Designing a minibinder against a Brassica oleracea pectinesterase inhibitor domain-containing protein

The target is a pectinesterase inhibitor domain-containing protein from Brassica oleracea.

Target sequence: MGADSILLTVTALNLTVFFAKSATKYIKNIPHSGNGLTRFEAGAVADCLEEIGDSVSELQDSLRELDSINHKDSSKFEMVMSDVKTWVSAALTNDDTCMDGFGQSAGAKAAVKDLVRGHVIKVSRMTSNALALINMYASTDVH

Starting binder sequence: DDDDDEEYARAVRKRRAVIEEARRRGREELAQLLEILLNVKILAKEDRADEAEALFRRFKSEVRAYVEDNA

In silico complex, binder last:
């Protein structure tokens, strides 16, 4: 029971890291794929890349905590799941901060905004789904 | 580039092995959930973002039911 939930959580978190790293690669390549960025756009892109980088670091911390779980040590399980919830919530905040900052940028062209938001919204949705799974897991109190 | 493709291929092989292990253990519903997540990754890699997102929403609905059934 608990092993299945851990496996699904680990799998969802690894997928979220994949999406975040893919978004980073696309966003880093925007200057090479188009007419280049204005100074304002370059700053917003750099800020967003930093936020997504923090999100990846937090998701990887969550994965390290989950790797430490042995289902035979049930007292450690609750502490680890609480830590994981905290880390994944922080990652979601970083994803949302990137989207909010870029979505409100008056100086960025719509095409740049749409490209960045198109990649980051998938990361944010993946992070949110992983958090929802963690919360469902905690609320069912598997015996 | 070539490093990204190899990393992707390795990740896909690892996920398939997990799915097959779940099936070998008779955990078909778990295997189906894991397969949905793998297919989301594949669609995203193929730049089929709308299909990946739709399948992702299906995952959310199905994982809720699975957790409730196995609580």
């Amino acid at each position: 029971m608990g092993a299945d939930s851990i496996l699904l959580t680990v799998t969802a978190l690894n997928l979220t890291v994949f999406f975040a790293k893919s978004a980073t690669k696309y966003i880093k390549n925007i200057p090479h794929s188009g007419n280049g960025l204005t100074r304002f756009e370059a700053g917003a892109v750099a800020d967003c890349l930093e936020e997504i980088g923090d999100s990846v670091s937090e998701l990887q911390d969550s994965l390290r905590e989950l790797d430490s779980i042995n289902h035979k040590d049930s007292s450690k399980f609750e502490m680890v799941m609480s830590d994981v919830k905290t880390w994944v919530s922080a990652a979601l905040t970083n994803d949302d901060t990137c989207m909010d900052g870029f979505g409100q940028s008056a100086g960025a062209k719509a095409a740049v905004k749409d490209l960045v938001r198109g990649h980051v919204i998938k990361v944010s949705r993946m992070t949110s789904n992983a958090l929802a799974l963690i919360n469902m897991y905690a609320s069912t109190d598997v015996h | 580039d070539d490093d990204d493709d190899e990393e992707y291929a390795r990740a896909v092989r690892k996920r398939r092995a997990v799915i097959e292990e779940a099936r070998r253990r008779g955990r078909e519903e778990l295997a189906q959930l894991l397969e949905i997540l793998l297919n989301v990754k594949i669609l995203a890699k193929e730049d089929r973002a709308d299909e990946a997102e739709a399948l992702f929403r299906r995952f959310k609905s199905e994982v809720r039911a699975y957790v409730e059934d196995n609580a």

All structures and outcomes here are computed, and none has been checked by experiment.

Candidate 1 makes the binder mutations L33R, L34Q, K60A and R64M, and comes out behind the starting design in the prediction. On the binder's second helix, L33 and L34 both touch target L8, and L34 also meets L7 and T11. On the third, K60 hydrogen bonds to target N129 and R64 grazes M136. The candidate cannot be placed reliably, plausibly because polar side chains replace hydrophobic contacts. The starting design remains the parent sequence.

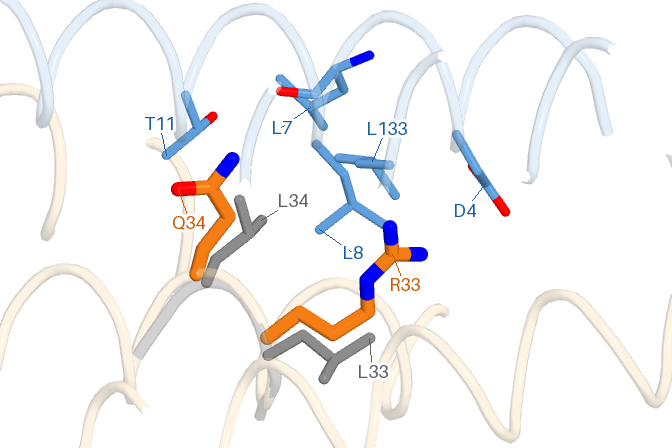
L34Q and L33R laid onto the earlier pose near target L7, L8 and T11, with old side chains gray, new ones orange and target residues blue. Only one of the repeated predictions is pictured each time, with dashes for its possible hydrogen bonds; a bond that most other predictions lack is treated as absent in the text.

Candidate 2 combines D4E, L30M and V63T, which are predicted to be harmful together. In the parent sequence, binder D4 forms a salt bridge with target K25, L30 rests on target D4 and L8, and V63 meets target L133. Threonine adds polarity at a hydrophobic contact, but with the new pose uncertain, no single cause stands out.

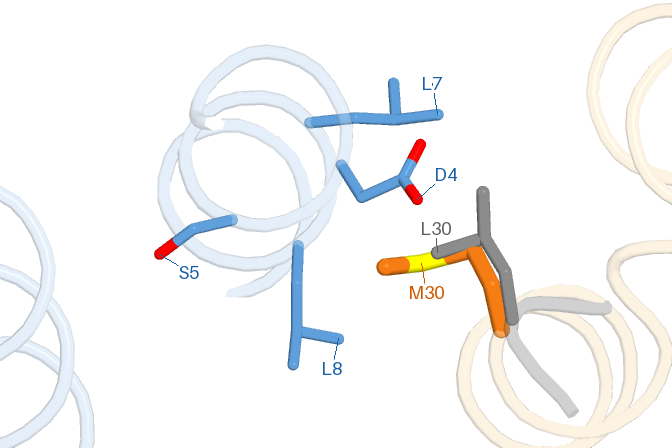
L30M with target D4, S5, L7 and L8.

With V18L, R25H, L30P and R64A, candidate 3 also falls behind in the prediction. Binder V18, on the first helix, touches target L7, while R25 has no stable partner. No dependable pose emerges. Proline may both distort the second helix and remove L30's contact with target L8.

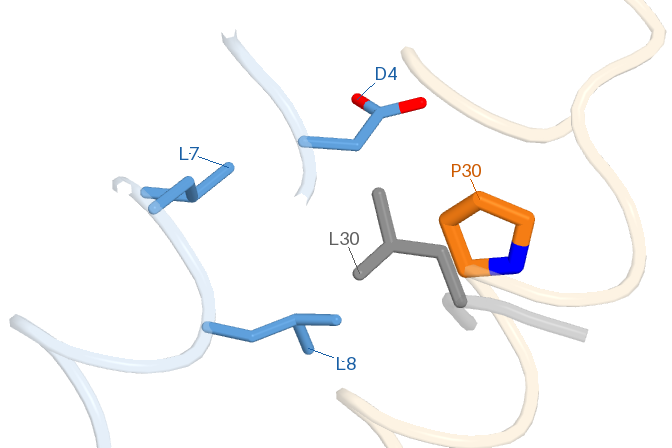
L30P beside target D4, L7 and L8.

Candidate 4 carries R27Y, E53D and F56Q, a set predicted to be harmful. The binder's loop residue R27 pairs with target D4, E53 pairs with target R125, and F56 lies against target R125, M126 and N129. The new contacts are unresolved, but losing a positive charge and a broad aromatic surface could both matter.

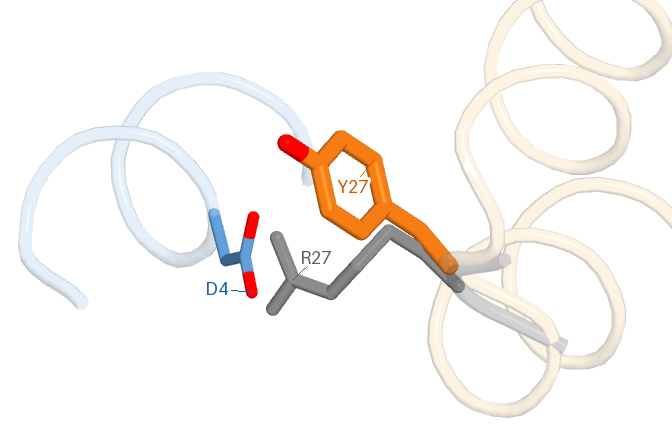
R27Y near target D4, laid onto the earlier pose.

R27G and R64S put candidate 5 behind the parent sequence in the prediction. Its placement is uncertain. Since binder R64 only brushes target M136, the likelier cause is glycine's inability to keep the salt bridge to target D4.

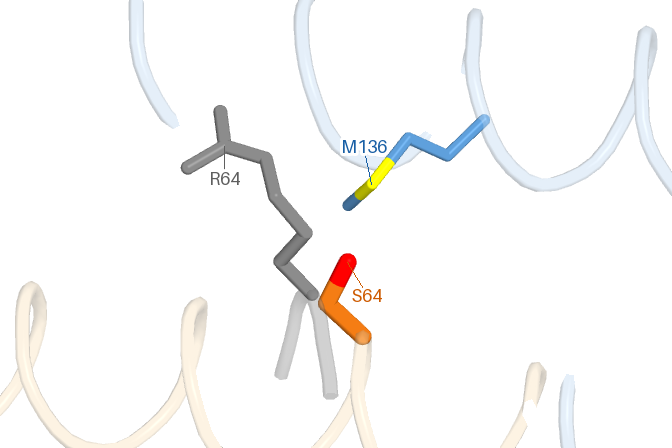
R64S beside target M136.

Candidate 6 makes L30I and L34I and is predicted to be harmful. Both binder leucines cover target L8, and the model cannot settle where the isoleucine version sits. Isoleucine is similarly hydrophobic but branches closer to the backbone, so shape may matter on this patch.

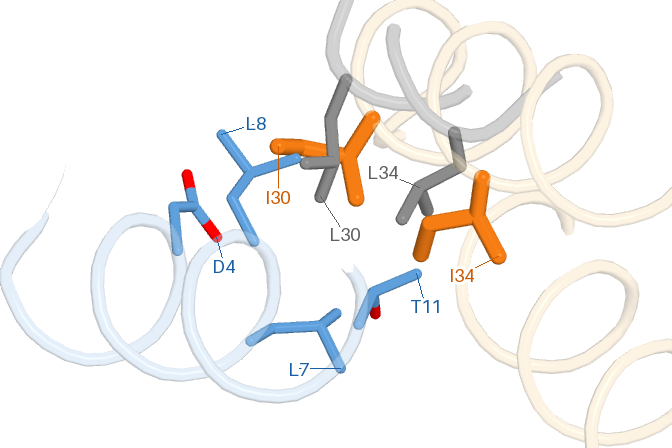
L30I and L34I with target D4, L7, L8 and T11.

In candidate 7, L34M, K60R and N70K are predicted to be harmless, leaving it about level with the parent sequence. Binder M34 keeps target L7, L8 and T11, R60 keeps the hydrogen bond to target N129, and K70 still touches target M1. Elsewhere, binder E53 loses its salt bridge to target R125. Flexible methionine seems able to stand in for leucine here, but the mutations are not kept.

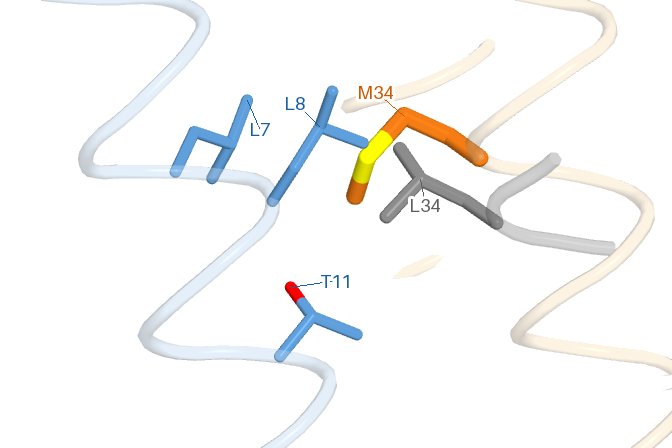
L34M with target L7, L8 and T11.

Candidate 8, with R25Q and R27N, comes out far behind in the prediction. It has no trustworthy pose. Binder R25 makes no lasting target contact, so suspicion again falls on R27, where short, neutral asparagine cannot form a salt bridge to target D4.

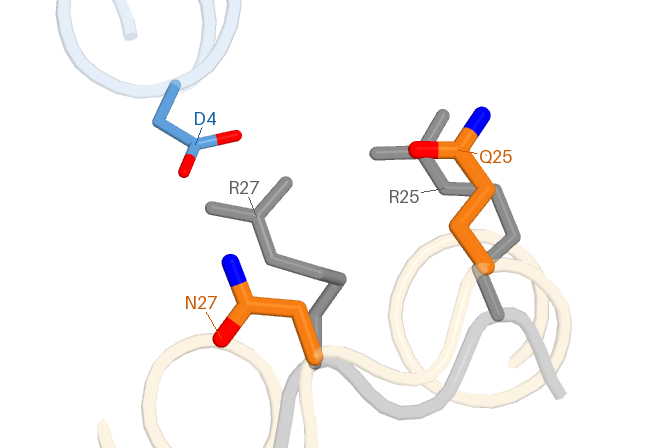
R27N and R25Q laid onto the earlier pose near target D4.

L30T, L33I and A71M, in candidate 9, are predicted to be very harmful. The binder's terminal A71 only skims target M1 and T140, whereas both leucines lie against target L8. The model finds no firm placement, perhaps because two beta-branched residues, one of them polar, cover that leucine poorly.

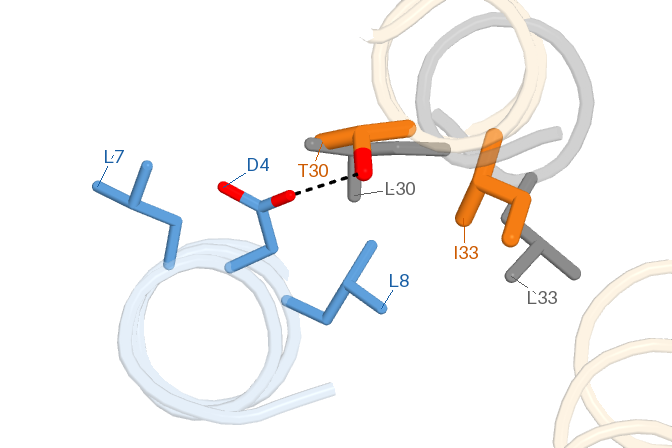
L30T and L33I with target D4, L7 and L8.

Candidate 10 brings together E20R, F56L and V67D and ends up behind in the prediction. Binder E20 has no regular partner, F56 spans target R125, M126 and N129, and V67 touches target M136. Leucine may underfill the space of the ring, though the uncertain pose leaves the cause open.

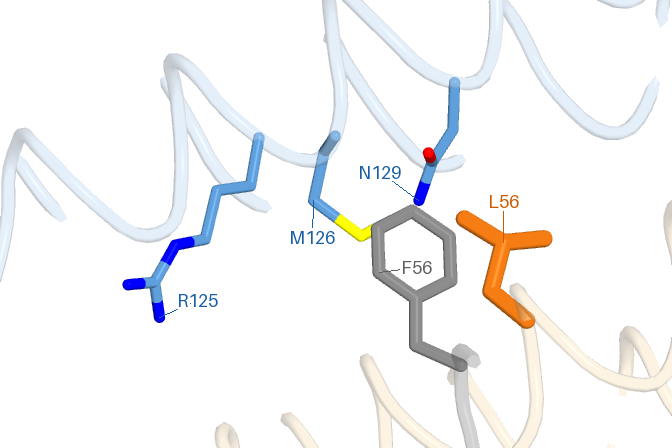
F56L with target R125, M126 and N129.

Candidate 11 makes D4W, V18P and A49Q, which are predicted to be harmful. Binder residue 4 loses the charge that pairs with target K25, and A49 is only marginally in contact with target K122. No convincing pose results. Proline at 18, facing target L7, may well disrupt the first helix.

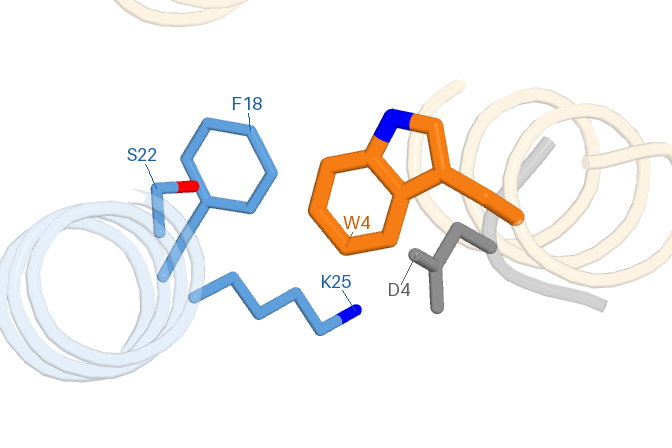
D4W laid onto the earlier pose near target F18, S22 and K25.

With D4L and F56Y, candidate 12 trails the parent sequence in the prediction. Leucine gives up the salt bridge to target K25, and tyrosine adds a hydroxyl to the ring lying against target M126 and N129. The hydroxyl may be hard to accommodate, but the new contacts cannot be read and the two effects are not separated.

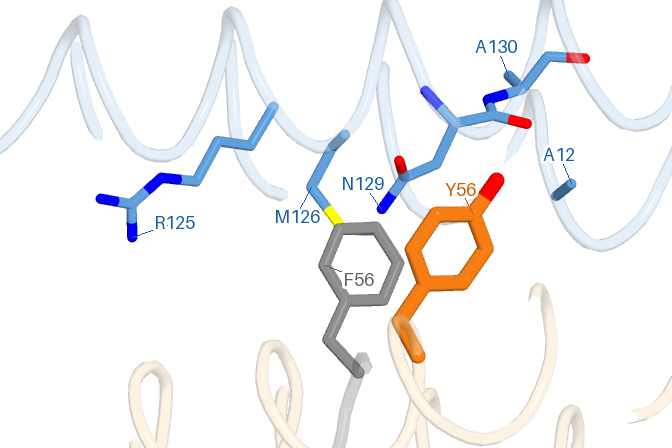
F56Y among target A12, R125, M126, N129 and A130.

Candidate 13 pairs V18M with V67E and comes out ahead in the prediction. Binder M18 keeps the contact with target L7, while E67 trades target M136 for a hydrogen bond to S5, which glutamate may reach more easily than the aspartate tried earlier. Elsewhere, binder A44, A49 and D50 gain contacts with target F18, F19 and K122, respectively. Binder L34 loses target T11, V40 loses F19, and E53 loses its salt bridge to R125. The interface seems to shift as a whole, so neither mutation takes sole credit. This becomes the parent sequence.

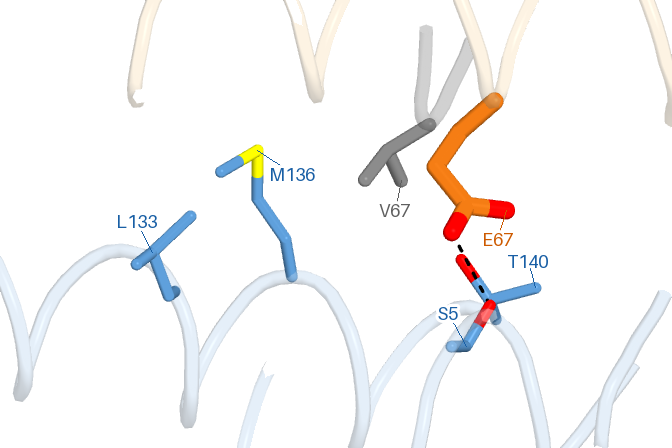
V67E with target S5, L133, M136 and T140.

Y8M, L34I, K41I and R57F, in candidate 14, are predicted to be strongly harmful. In the parent sequence, binder Y8 and K41 touch target F18, K41 also meets L15, L34 touches L8, and R57 grazes N129. The candidate cannot be positioned with confidence. Losing the aromatic contact at 8 or adding beta-branched residues to the second helix could each contribute.

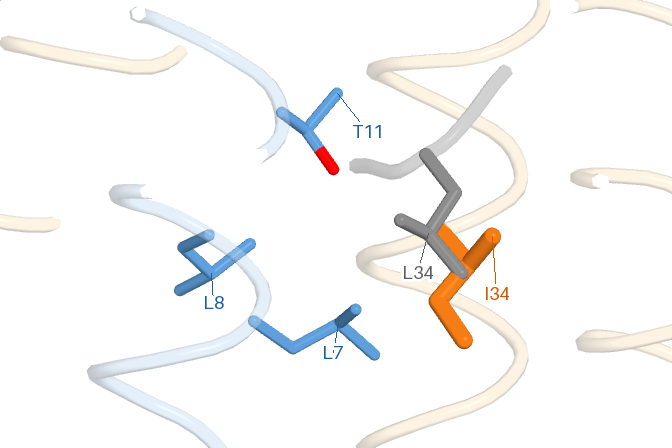
L34I with target L7, L8 and T11.

Candidate 15 carries D50H and F59I and lands far behind in the prediction. Binder D50 forms a salt bridge with target K122, and F59 spans target L8 and L133. Although the new pose is unclear, histidine probably cannot replace the negative charge, and isoleucine may be too small to reach both leucines.

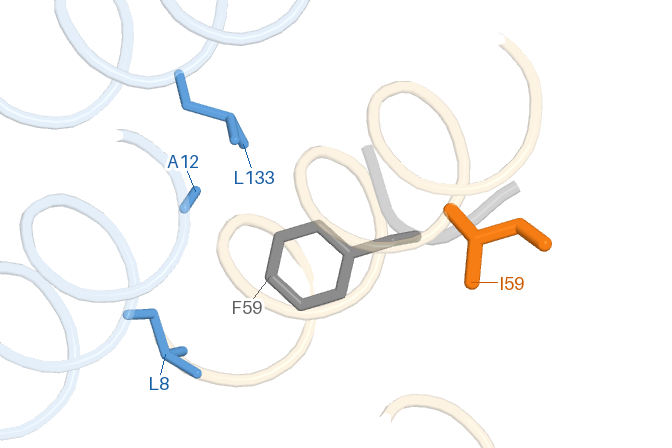
F59I laid onto the earlier pose near target L8, A12 and L133.

In candidate 16, R27H and R57Q are predicted to be very harmful. No reliable placement is found. Binder R57 hardly meets target N129, so the more plausible loss is the salt bridge from R27 to target D4, for which short, mostly neutral histidine is a poor substitute.

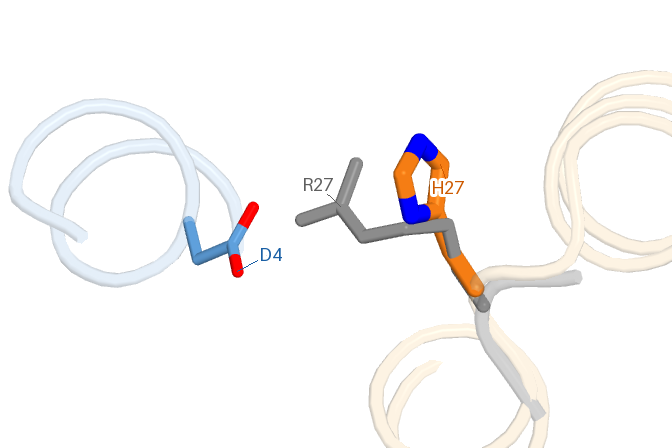
R27H near target D4, laid onto the earlier pose.

Candidate 17 makes D47G, E53V and K60R and comes out far ahead in the prediction. In the binder's second loop, D47's packing against target Y26 gives way to a backbone hydrogen bond from G47. V53 keeps target R125 and M126 and adds F19 and K122, suggesting that a compact hydrophobic residue suits this spot. R60 retains target N129 and L133 and adds A132. K60R also appeared in the level candidate 7, so it may not drive the gain. All three mutations enter the parent sequence.

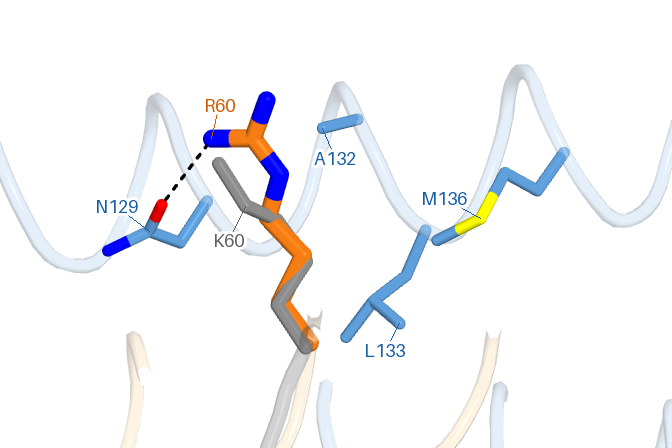
K60R with target N129, A132, L133 and M136.

Candidate 18 combines D4L, K41L, R57E and Y66W, which are predicted to be helpful. Binder L4 exchanges the salt bridge to target K25 for packing on F18, K21 and S22, and L41 keeps target L15 and F18. E57 forms a salt bridge with target R125, where arginine had offered a like charge. W66 loses tyrosine's hydrogen bond to target D4 but packs on it and on L8. Elsewhere, binder E7 pairs with target K21, and L37 loses target L15. D4L's presence here hints that F56Y hurt candidate 12, though the backgrounds differ. All four mutations are kept.

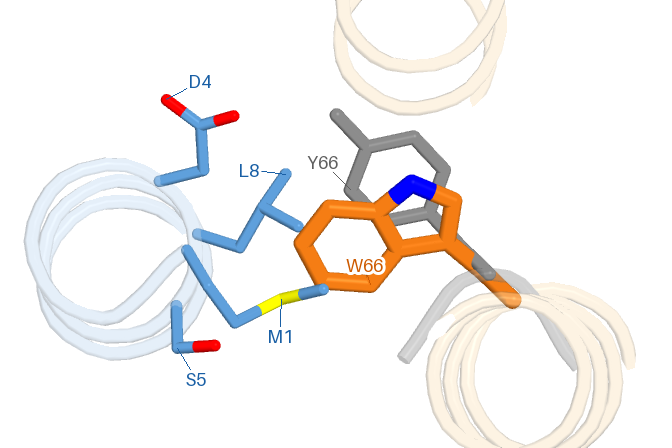
Y66W with target M1, D4, S5 and L8.

Candidate 18 is the best design overall, far ahead of the start in the prediction and with a confidently modelled interface. The hydrogen bonds from binder E67 and G47 are not among its final contacts.

Final binder sequence: DDDLDEEYARAVRKRRAMIEEARRRGREELAQLLEILLNVLILAKEGRADEAVALFERFRSEVRAWEEDNA

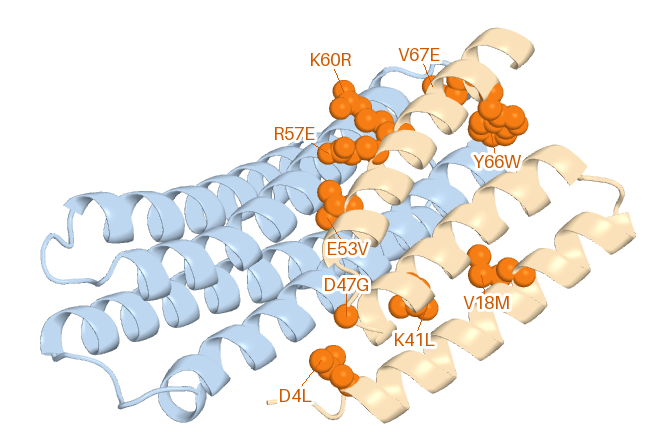
The final complex, with the target pale blue, the binder pale orange and side chains that differ from the start as orange spheres.

The predictions favor hydrophobic coverage of the target's helical face. Target L7 and L8 are covered by binder M18, L30, L33, L34, F59 and W66, with methionine also tolerated at 34. Target L15, F18 and F19 take L4, Y8, V40, L41, A44 and V53. Around target M126 and L133, they favor phenylalanines at 56 and 59 and valine at 63. Among polar contacts, they favor binder R27 opposite target D4, acids at 7, 50 and 57 opposite K21, K122 and R125, and arginine or lysine at 60 for N129. The original salt bridges from binder positions 4 and 53 appear dispensable.

The predictions argue against replacing binder R27, L30 or F56, putting polar or beta-branched residues at 33 and 34, and placing proline within the helices. Every candidate changes several positions, so these preferences are inferences from combinations of mutations.